# Fitting an antibody to a helical face of citrate lyase acyl carrier protein

How does an antibody hold a surface that offers few large hydrophobic side chains? This site on bacterial citrate lyase acyl carrier protein posed that problem: a helix and its adjoining loop set flexible glutamines and a lysine among small glycines, alanines and threonines. Covering polar groups costs them their water, and small residues offer little area in return.

Target sequence: MSDILKTAQAGTLESADIMITVSAAELGSGIRIELVSPTMKQYGAQIRQTIGKVLTANGIADAVVHANDKGALDYTIEARTQTAIDRALGRGGN

Starting antibody Fv: VH: EVQLVQSGAEVKKPGSSVKVSCKASGYTFRDYGISWVRQAPGQGLEWMGEIAIAFGKAYYAQKFQGRVTITADESTSTAYMELSSLRSEDTAVYYCARTDFILTVLDYWGQGTLVTVSS VL: NFMLTQPHSVSESPGKTVTISCTRSSGSISRKFVQWYQQRPGSAPTTVIYRNSVRPSGVPDRFSGSIDSSSNSASLTISGLKTEDEADYYCQSFELSTNSYVFGGGTKLTVL

Here is the predicted structure of the unmutated complex.
């Protein structure tokens, strides 16, 4: 069972940013990443892999992620994903 | 069936370089990474680095930074690891393994390549 | 940066249960995934547990994994030991900040 308490979001839709929304998913469903990006063909796999690494580094086995990319660099994607996860887990309440 | 097939054993002199190949089959190559892990005789597993195929980016363990180069050729589904300035301590079996970025696991391994560095 | 510490060796009789520990040196293990690999002599490693407790297809259900947050450790438990379980076992976890796949030092399991 995912520890996700609520759907949570981080980032903006401004240029060079990415909006990351993390939601709970059913146990055993895995991680699903729904990505919208103007660079989907060129960088879509890279963006998905970055989001996935952050989720699994935080012990998230099952989640739905919606990502709306506006040209974000990898470090921005990592930071927004981490923040969305922290919010979805209730951060500090551990 | 996922398979990783590595190039054959090598005997090298100190100060030289070695380049080991790892040919992948049975899956969509660019959806995963390839990690390189070595194992000296009687010792444990030591991660050297990986390449994220989709964006051609390599990441290296700090110990090997500056001596190892990891590359890939998508057209042949082959990854390469080159280790330079070889020393006798580099004598080891070198494995490639597929990296699943979502699970952060090395889920399929090549057969290993023995590199012997002797004077 | 963290290290994963395993006992150098363990032994137990056929039919019995053994537990191999994997202790994380820094940061909480409770929000991390630990993988376990089996390496028989002369062979490449194979995955026996991923994501703390999940068995890949083909791995017997006598292999199980768990996390203990109070000792900051993961454990691989093998029940009903068989002589074929004699192997080296490695834990592994991922460190995002350095993009590193950190392995434990390995544990040699002897089945006597």
């Amino acid at each position: 069972m995912s520890d996700i308490l609520k759907t949570a979001q981080a980032g903006t839709l401004e240029s060079a940013d990415i909006m990351i929304t993390v939601s709970a998913a059913e146990l055993g469903s895995g991680i699903r990443i729904e990505l919208v990006s103007p660079t989907m063909k060129q960088y879509g796999a890279q963006i998905r892999q970055t989001i996935g690494k952050v989720l699994t580094a935080n012990g998230i086995a099952d989640a739905v992620v919606h990502a709306n990319d506006k040209g974000a660099l990898d470090y921005t994607i990592e930071a927004r994903t981490q923040t969305a996860i922290d919010r979805a887990l209730g951060r500090g309440g551990n | 069936e996922v398979q990783l097939v590595q190039s054959g054993a090598e005997v090298k002199k100190p100060g030289s370089s070695v380049k080991v190949s790892c040919k992948a089959s049975g899956y969509t190559f660019r959806d995963y990474g390839i990690s390189w892990v070595r194992q000296a005789p009687g010792q444990g597993l030591e991660w050297m680095g990986e390449i994220a195929i989709a964006f051609g980016k390599a990441y290296y363990a700090q110990k090997f930074q500056g001596r190892v180069t990891i590359t890939a050729d998508e057209s042949t589904s082959t990854a390469y690891m080159e280790l330079s300035s070889l020393r006798s301590e580099d004598t080891a079996v070198y494995y490639c393994a597929r990296t699943d970025f979502i699970l952060t696991v090395l889920d399929y391994w090549g057969q290993g390549t023995l590199v012997t560095v002797s004077s | 940066n963290f290290m994963l510490t395993q006992p150098h060796s363990v032994s137990e009789s056929p039919g019995k249960t053994v537990t191999i520990s994997c202790t994380r040196s820094s940061g909480s293990i409770s929000r991390k995934f630990v993988q376990w690999y089996q390496q028989r002599p002369g062979s490449a490693p194979t995955t026996v547990i991923y994501r703390n407790s999940v068995r890949p297809s083909g791995v017997p259900d006598r292999f199980s994994g768990s996390i203990d947050s109070s000792s900051n450790s993961a454990s691989l438990t093998i029940s009903g030991l068989k002589t074929e379980d004699e192997a080296d076992y490695y834990c592994q976890s991922f460190e995002l900040s350095t993009n590193s796949y950190v392995f434990g030092g390995g544990t040699k399991l002897t089945v006597l």

All structures here were modelled, and each mutation's effect was inferred from the computed interface, with nothing measured. Residues are numbered sequentially along each chain, and the antibody's are marked heavy or light. Each candidate was built on the baseline, the best design up to that point, and compared with it.

## The heavy loops along the helix

Computationally, the candidate carrying heavy E50→K/A52→W/L103→Y bound far less well than the baseline. Heavy E50 had formed a salt bridge with target K53, while heavy A52 and L103 had only grazed target Q49 and T56, respectively. No reliable binding pose emerged. Charge repulsion and crowding were both plausible causes, but this candidate could not separate them.

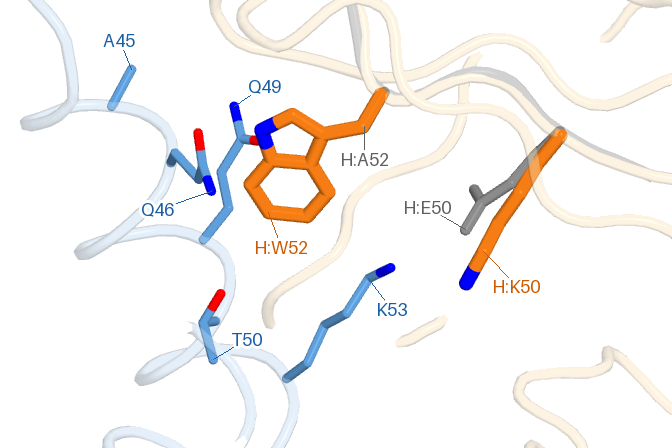
Heavy A52→W/E50→K laid onto the earlier pose, with old side chains in gray, new ones in orange, and target A45, Q46, Q49, T50 and K53 in blue. In every panel, a dashed line is a polar contact in that particular model; only those that persist from model to model count as bonds in the text.

With heavy L103→Y alone, predicted affinity fell sharply. The leucine, in CDR-H3, had scarcely reached target T56, yet with tyrosine the complex could not be placed with confidence. Perhaps the ring did not fit, or it disturbed the loop. This mutation was enough for a large loss, which left the separate effects of its earlier companions unknown.

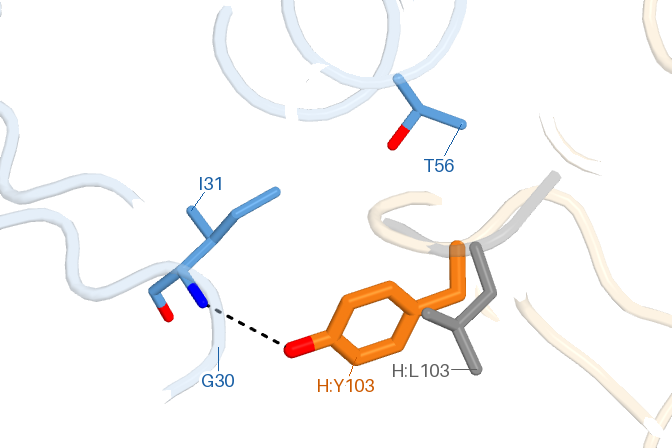
Heavy L103→Y, shown with target G30, I31 and T56.

## CDR-L1 at the end of the helix

In the modelled complex, light F33→L was a strongly affinity-reducing mutation. The phenylalanine had rested against target T56, G59, I60 and A61, where the helix runs into a loop, and the leucine candidate had no dependable pose. Hydrophobicity alone seemed insufficient, perhaps because a flat ring covers small residues and backbone better than a branched chain does.

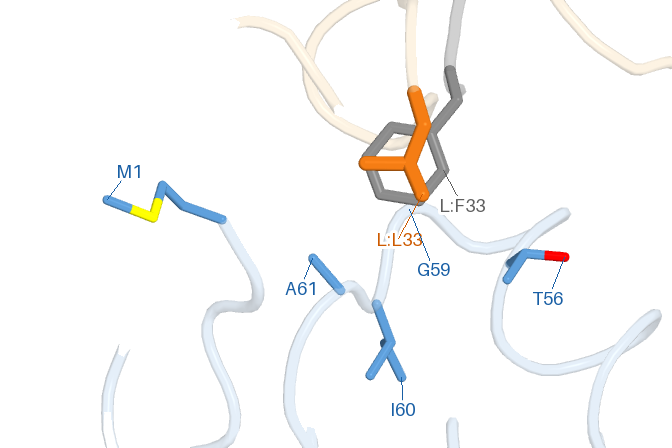
Light F33→L, shown with target M1, T56, G59, I60 and A61.

As for light F33→T, predicted binding got much worse. Again, no trustworthy arrangement replaced the ring's contacts. Threonine is smaller and more polar than leucine, and the two results together suggested that this patch needed a broad aromatic face.

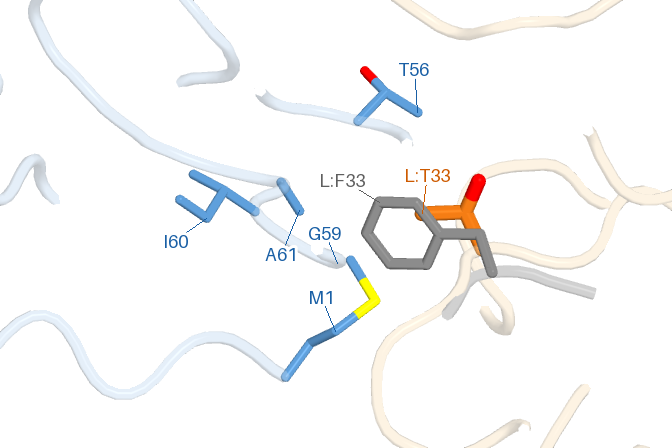
Light F33→T, shown with target M1, T56, G59, I60 and A61.

## Heavy and light contacts around target Q49 and K53

Heavy A52→L loosened the antibody's computed grip. Where alanine had just brushed target Q49, leucine packed against it, so the added contact did not explain the loss. One possibility was that the larger side chain restricted the glutamine or shielded its amide from water.

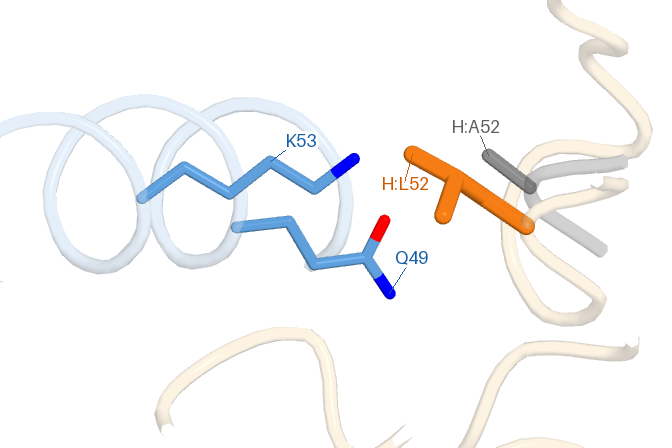
Heavy A52→L, shown with target Q49 and K53.

Incorporating light R31→K/F94→L/L96→D was predicted to reduce affinity greatly. Light R31 had shared a backbone-to-backbone hydrogen bond with target G59, which lysine could in principle retain. Light F94 and L96 had both covered target K53 and A57, with the leucine also reaching target V54. The new pose was uncertain. Losing a ring and putting a charge against nonpolar surface could each have hurt, but no mutation was isolated.

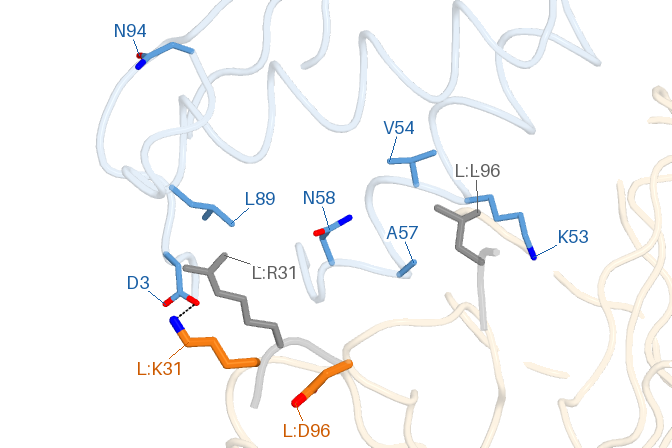
Light R31→K/L96→D, shown with target residues including D3, K53, V54, A57 and N58.

In the computation, heavy A54→Y/I102→W with light F33→L compared very unfavorably with the baseline. Heavy A54 had lightly touched target A45 and Q49, while heavy I102 had lain against target I31 and G52 and made a backbone hydrogen bond to target T56. No convincing complex formed. Because light F33→L had caused a large loss by itself, the result said little about either heavy mutation.

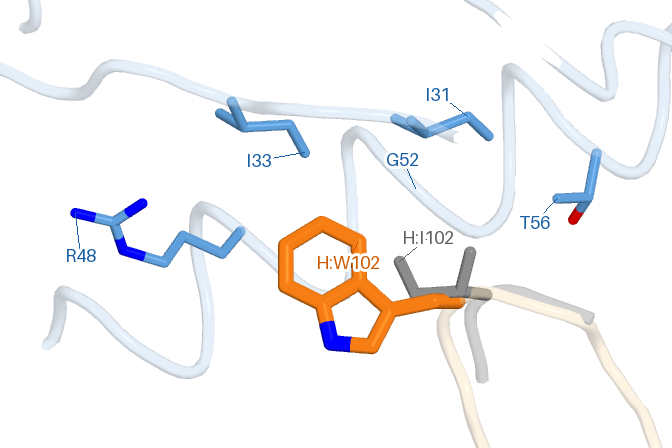
Heavy I102→W, shown with target I31, I33, R48, G52 and T56.

The light L96→R candidate's expected affinity dropped steeply. Leucine's packing against target K53, V54 and A57 gave way to an unresolved pose. Arginine would have brought a positive charge toward both the lysine and its nonpolar neighbours. The earlier aspartate here, though accompanied by other mutations, also fitted a preference for an uncharged, hydrophobic side chain.

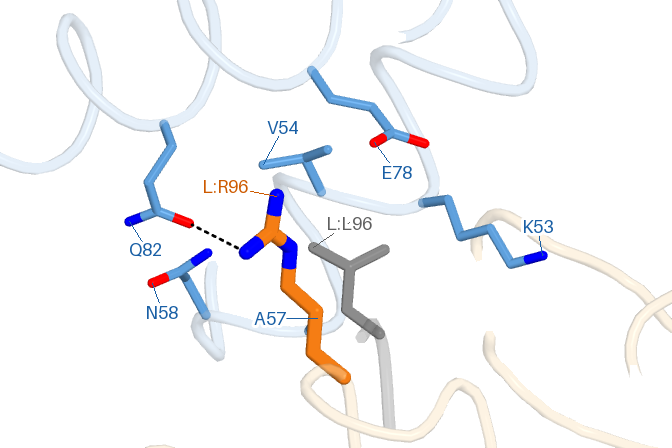
Light L96→R, shown with target K53, V54, A57, N58, E78 and Q82.

## CDR-H3 and the neighbouring CDR-H1

Heavy T104→L was a strongly affinity-enhancing mutation in the modelled complex, and this candidate became the baseline. Threonine had packed only against target T56, whereas leucine extended across target K53, T56 and A57. It probably supplied a better nonpolar cover for the lysine's hydrocarbon stem and the nearby methyl groups.

Some contacts disappeared in exchange. Target K53 lost its salt bridge with heavy E50 and its packing with heavy F101, and light R51 no longer hydrogen-bonded to the backbone of target A61. The new packing apparently outweighed those losses.

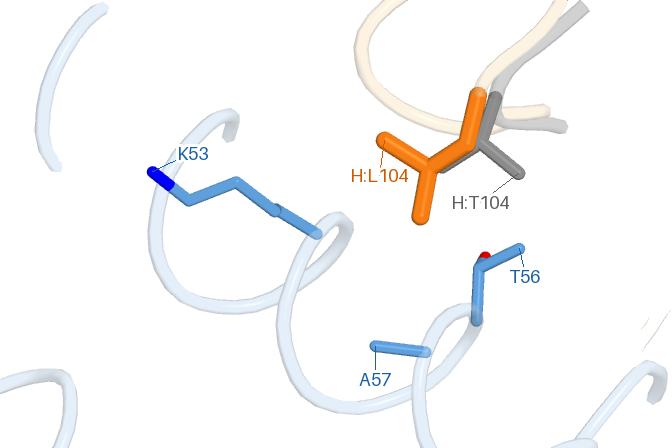
Heavy T104→L, shown with target K53, T56 and A57.

When it came to heavy R30→Q, predicted binding stayed about where it was. Arginine had only skimmed target Q49, and glutamine found no consistent partner. The neighbouring heavy D31 lost its backbone hydrogen bond to target Q49 at little apparent cost, suggesting a tolerant edge of the interface. The mutation was not kept.

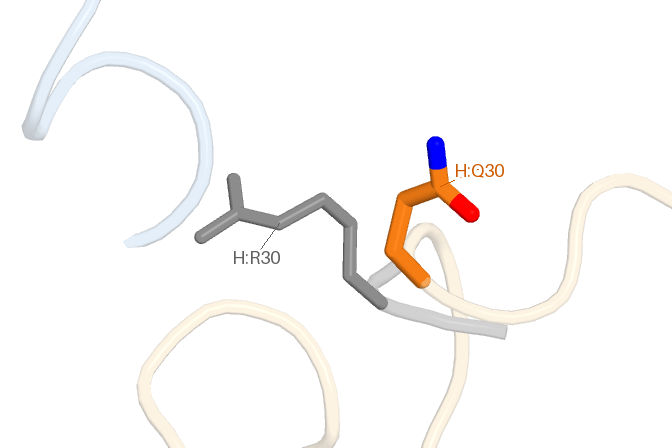
Heavy R30→Q, with no target residue near enough to be drawn.

The antibody was next altered by heavy I102→H/L104→V and light F94→T, and its modelled grip loosened greatly. Heavy I102 had contacted target G52 and T56, while heavy L104 and light F94 had both lain over target K53 and A57. The candidate settled into no credible pose. Shorter or more polar side chains probably stripped away hydrophobic cover, although their shares of the loss were unknown.

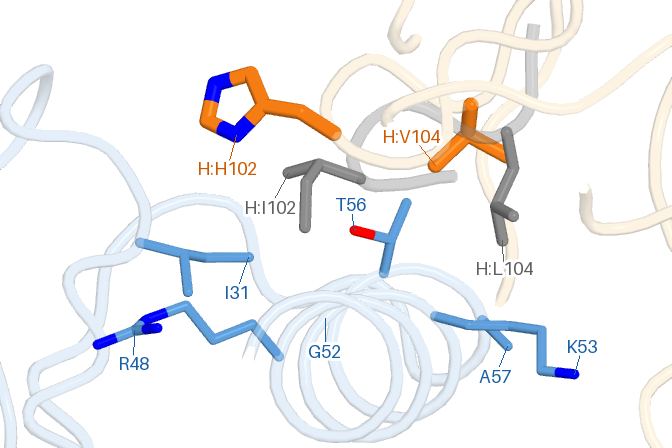
Heavy I102→H/L104→V laid onto the earlier pose, with target I31, R48, G52, K53, T56 and A57.

Introducing heavy F101→L boosted predicted affinity, and the mutation joined heavy T104→L in the baseline. Both phenylalanine and leucine packed against target Q49, so the contacts offered no clear explanation. The smaller side chain may simply have sat more comfortably between loop and helix.

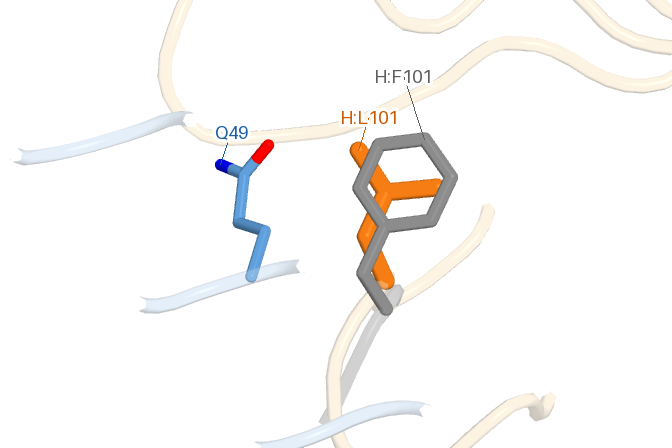
Heavy F101→L, shown with target Q49.

## Where CDR-L3 meets CDR-H3

Computationally, the candidate with light F94→W bound far less favorably than the baseline. Tryptophan still lay against target K53 and A57, and heavy I102 gained packing with target Q49. However, heavy L104 lost contact with target A57, and target K53 lost both its packing with light L96 and its hydrogen bond with light N99. The larger ring seemed to keep its own contacts by displacing those of its neighbours.

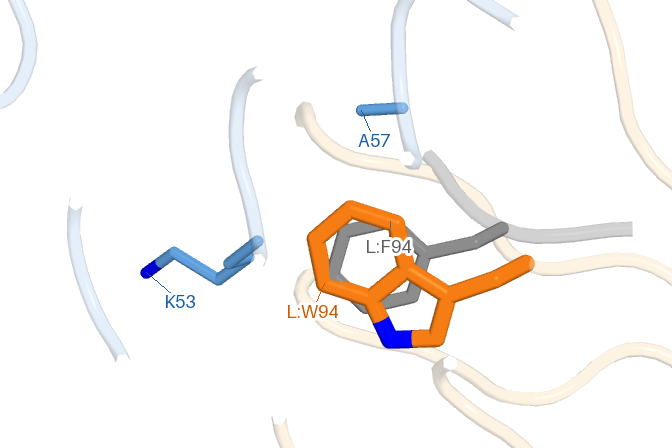
Light F94→W, shown with target K53 and A57.

For heavy I102→F/L104→I with light N99→H, computed affinity decreased. Heavy F102 kept the contacts with target G52 and T56 and added target I31, I33 and R48. Heavy I104 touched the same residues as leucine had, and heavy A54 gained packing with target Q46.

Against that, light H99 hardly reached target K53, to which asparagine had hydrogen-bonded. Light F94 and L96 also stopped packing against that lysine, and light R31 lost a salt bridge that the baseline had made with target D3. Gains on the heavy side apparently failed to repay losses on the light side, though no single mutation could be blamed.

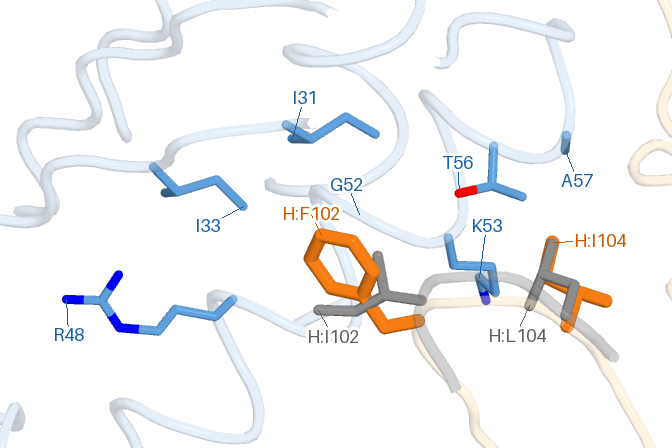
Heavy I102→F/L104→I, shown with target I31, I33, R48, G52, K53, T56 and A57.

## CDR-H2 and CDR-L2

Heavy A54→G/F55→K with light P56→F was predicted to be an affinity-enhancing combination, and all three mutations were kept. Heavy K55 preserved phenylalanine's packing against target Q46 while adding a hydrogen bond to target T50 and a salt bridge with target D74, although it also came near the like charge of target K53. Heavy G54 just touched target Q46, where alanine had made no lasting contact, and light position 56 had no steady partner before or after. Elsewhere, heavy I102 gained packing with target Q49, and light R51 lost its packing with target A61.

Lysine's nonpolar stem and charged tip offered a plausible explanation, but the mutations were never tested separately.

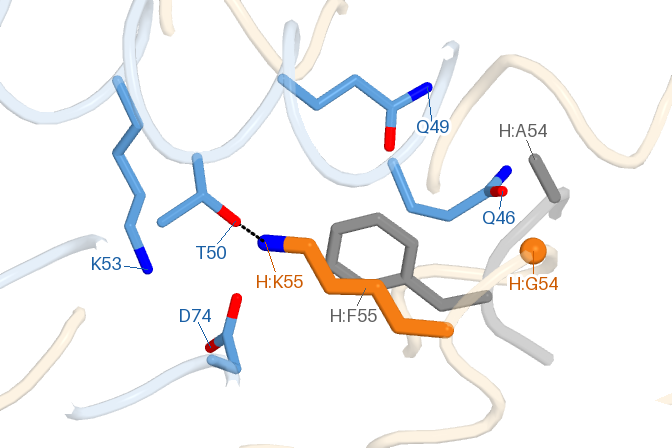
Heavy F55→K/A54→G, shown with target Q46, Q49, T50, K53 and D74.

## The whole interface

The best design carried heavy A54→G/F55→K/F101→L/T104→L and light P56→F, and its predicted binding ranked far above that of the start.

Final sequence: VH: EVQLVQSGAEVKKPGSSVKVSCKASGYTFRDYGISWVRQAPGQGLEWMGEIAIGKGKAYYAQKFQGRVTITADESTSTAYMELSSLRSEDTAVYYCARTDLILLVLDYWGQGTLVTVSS VL: NFMLTQPHSVSESPGKTVTISCTRSSGSISRKFVQWYQQRPGSAPTTVIYRNSVRFSGVPDRFSGSIDSSSNSASLTISGLKTEDEADYYCQSFELSTNSYVFGGGTKLTVL

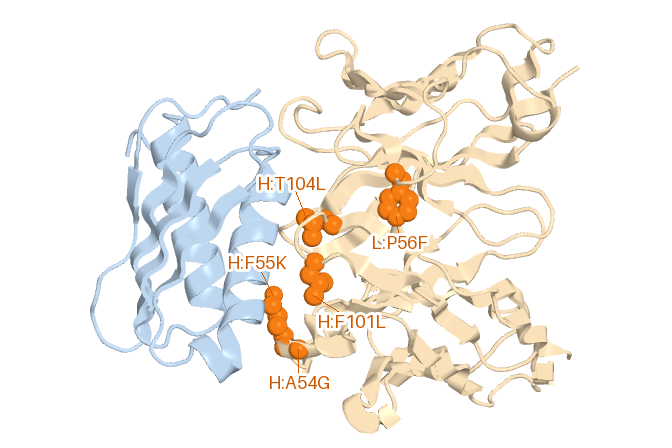
The final complex, with the target in pale blue, the antibody in pale orange, and side chains that differ from the start as orange spheres.

The predictions favored closely fitted hydrophobic cover over target K53, T56 and A57, supplied by leucines at heavy 104 and light 96 and phenylalanine at light 94, with light N99 hydrogen-bonding to the lysine. At the end of the helix they favored phenylalanine at light 33, alongside light R31, which engaged target D3 and the backbone of target N58 and G59. Around target Q49 and G52, the best design used the aliphatic heavy L101 and I102. Its heavy K55, supported only as part of a combination, reached the polar target T50 and D74.

The predictions argued against charge at light 96, smaller nonaromatic residues at light 33, and extra bulk at heavy 52, heavy 103 or light 94. They favored preserving the fit around target K53 over adding contacts elsewhere at its expense.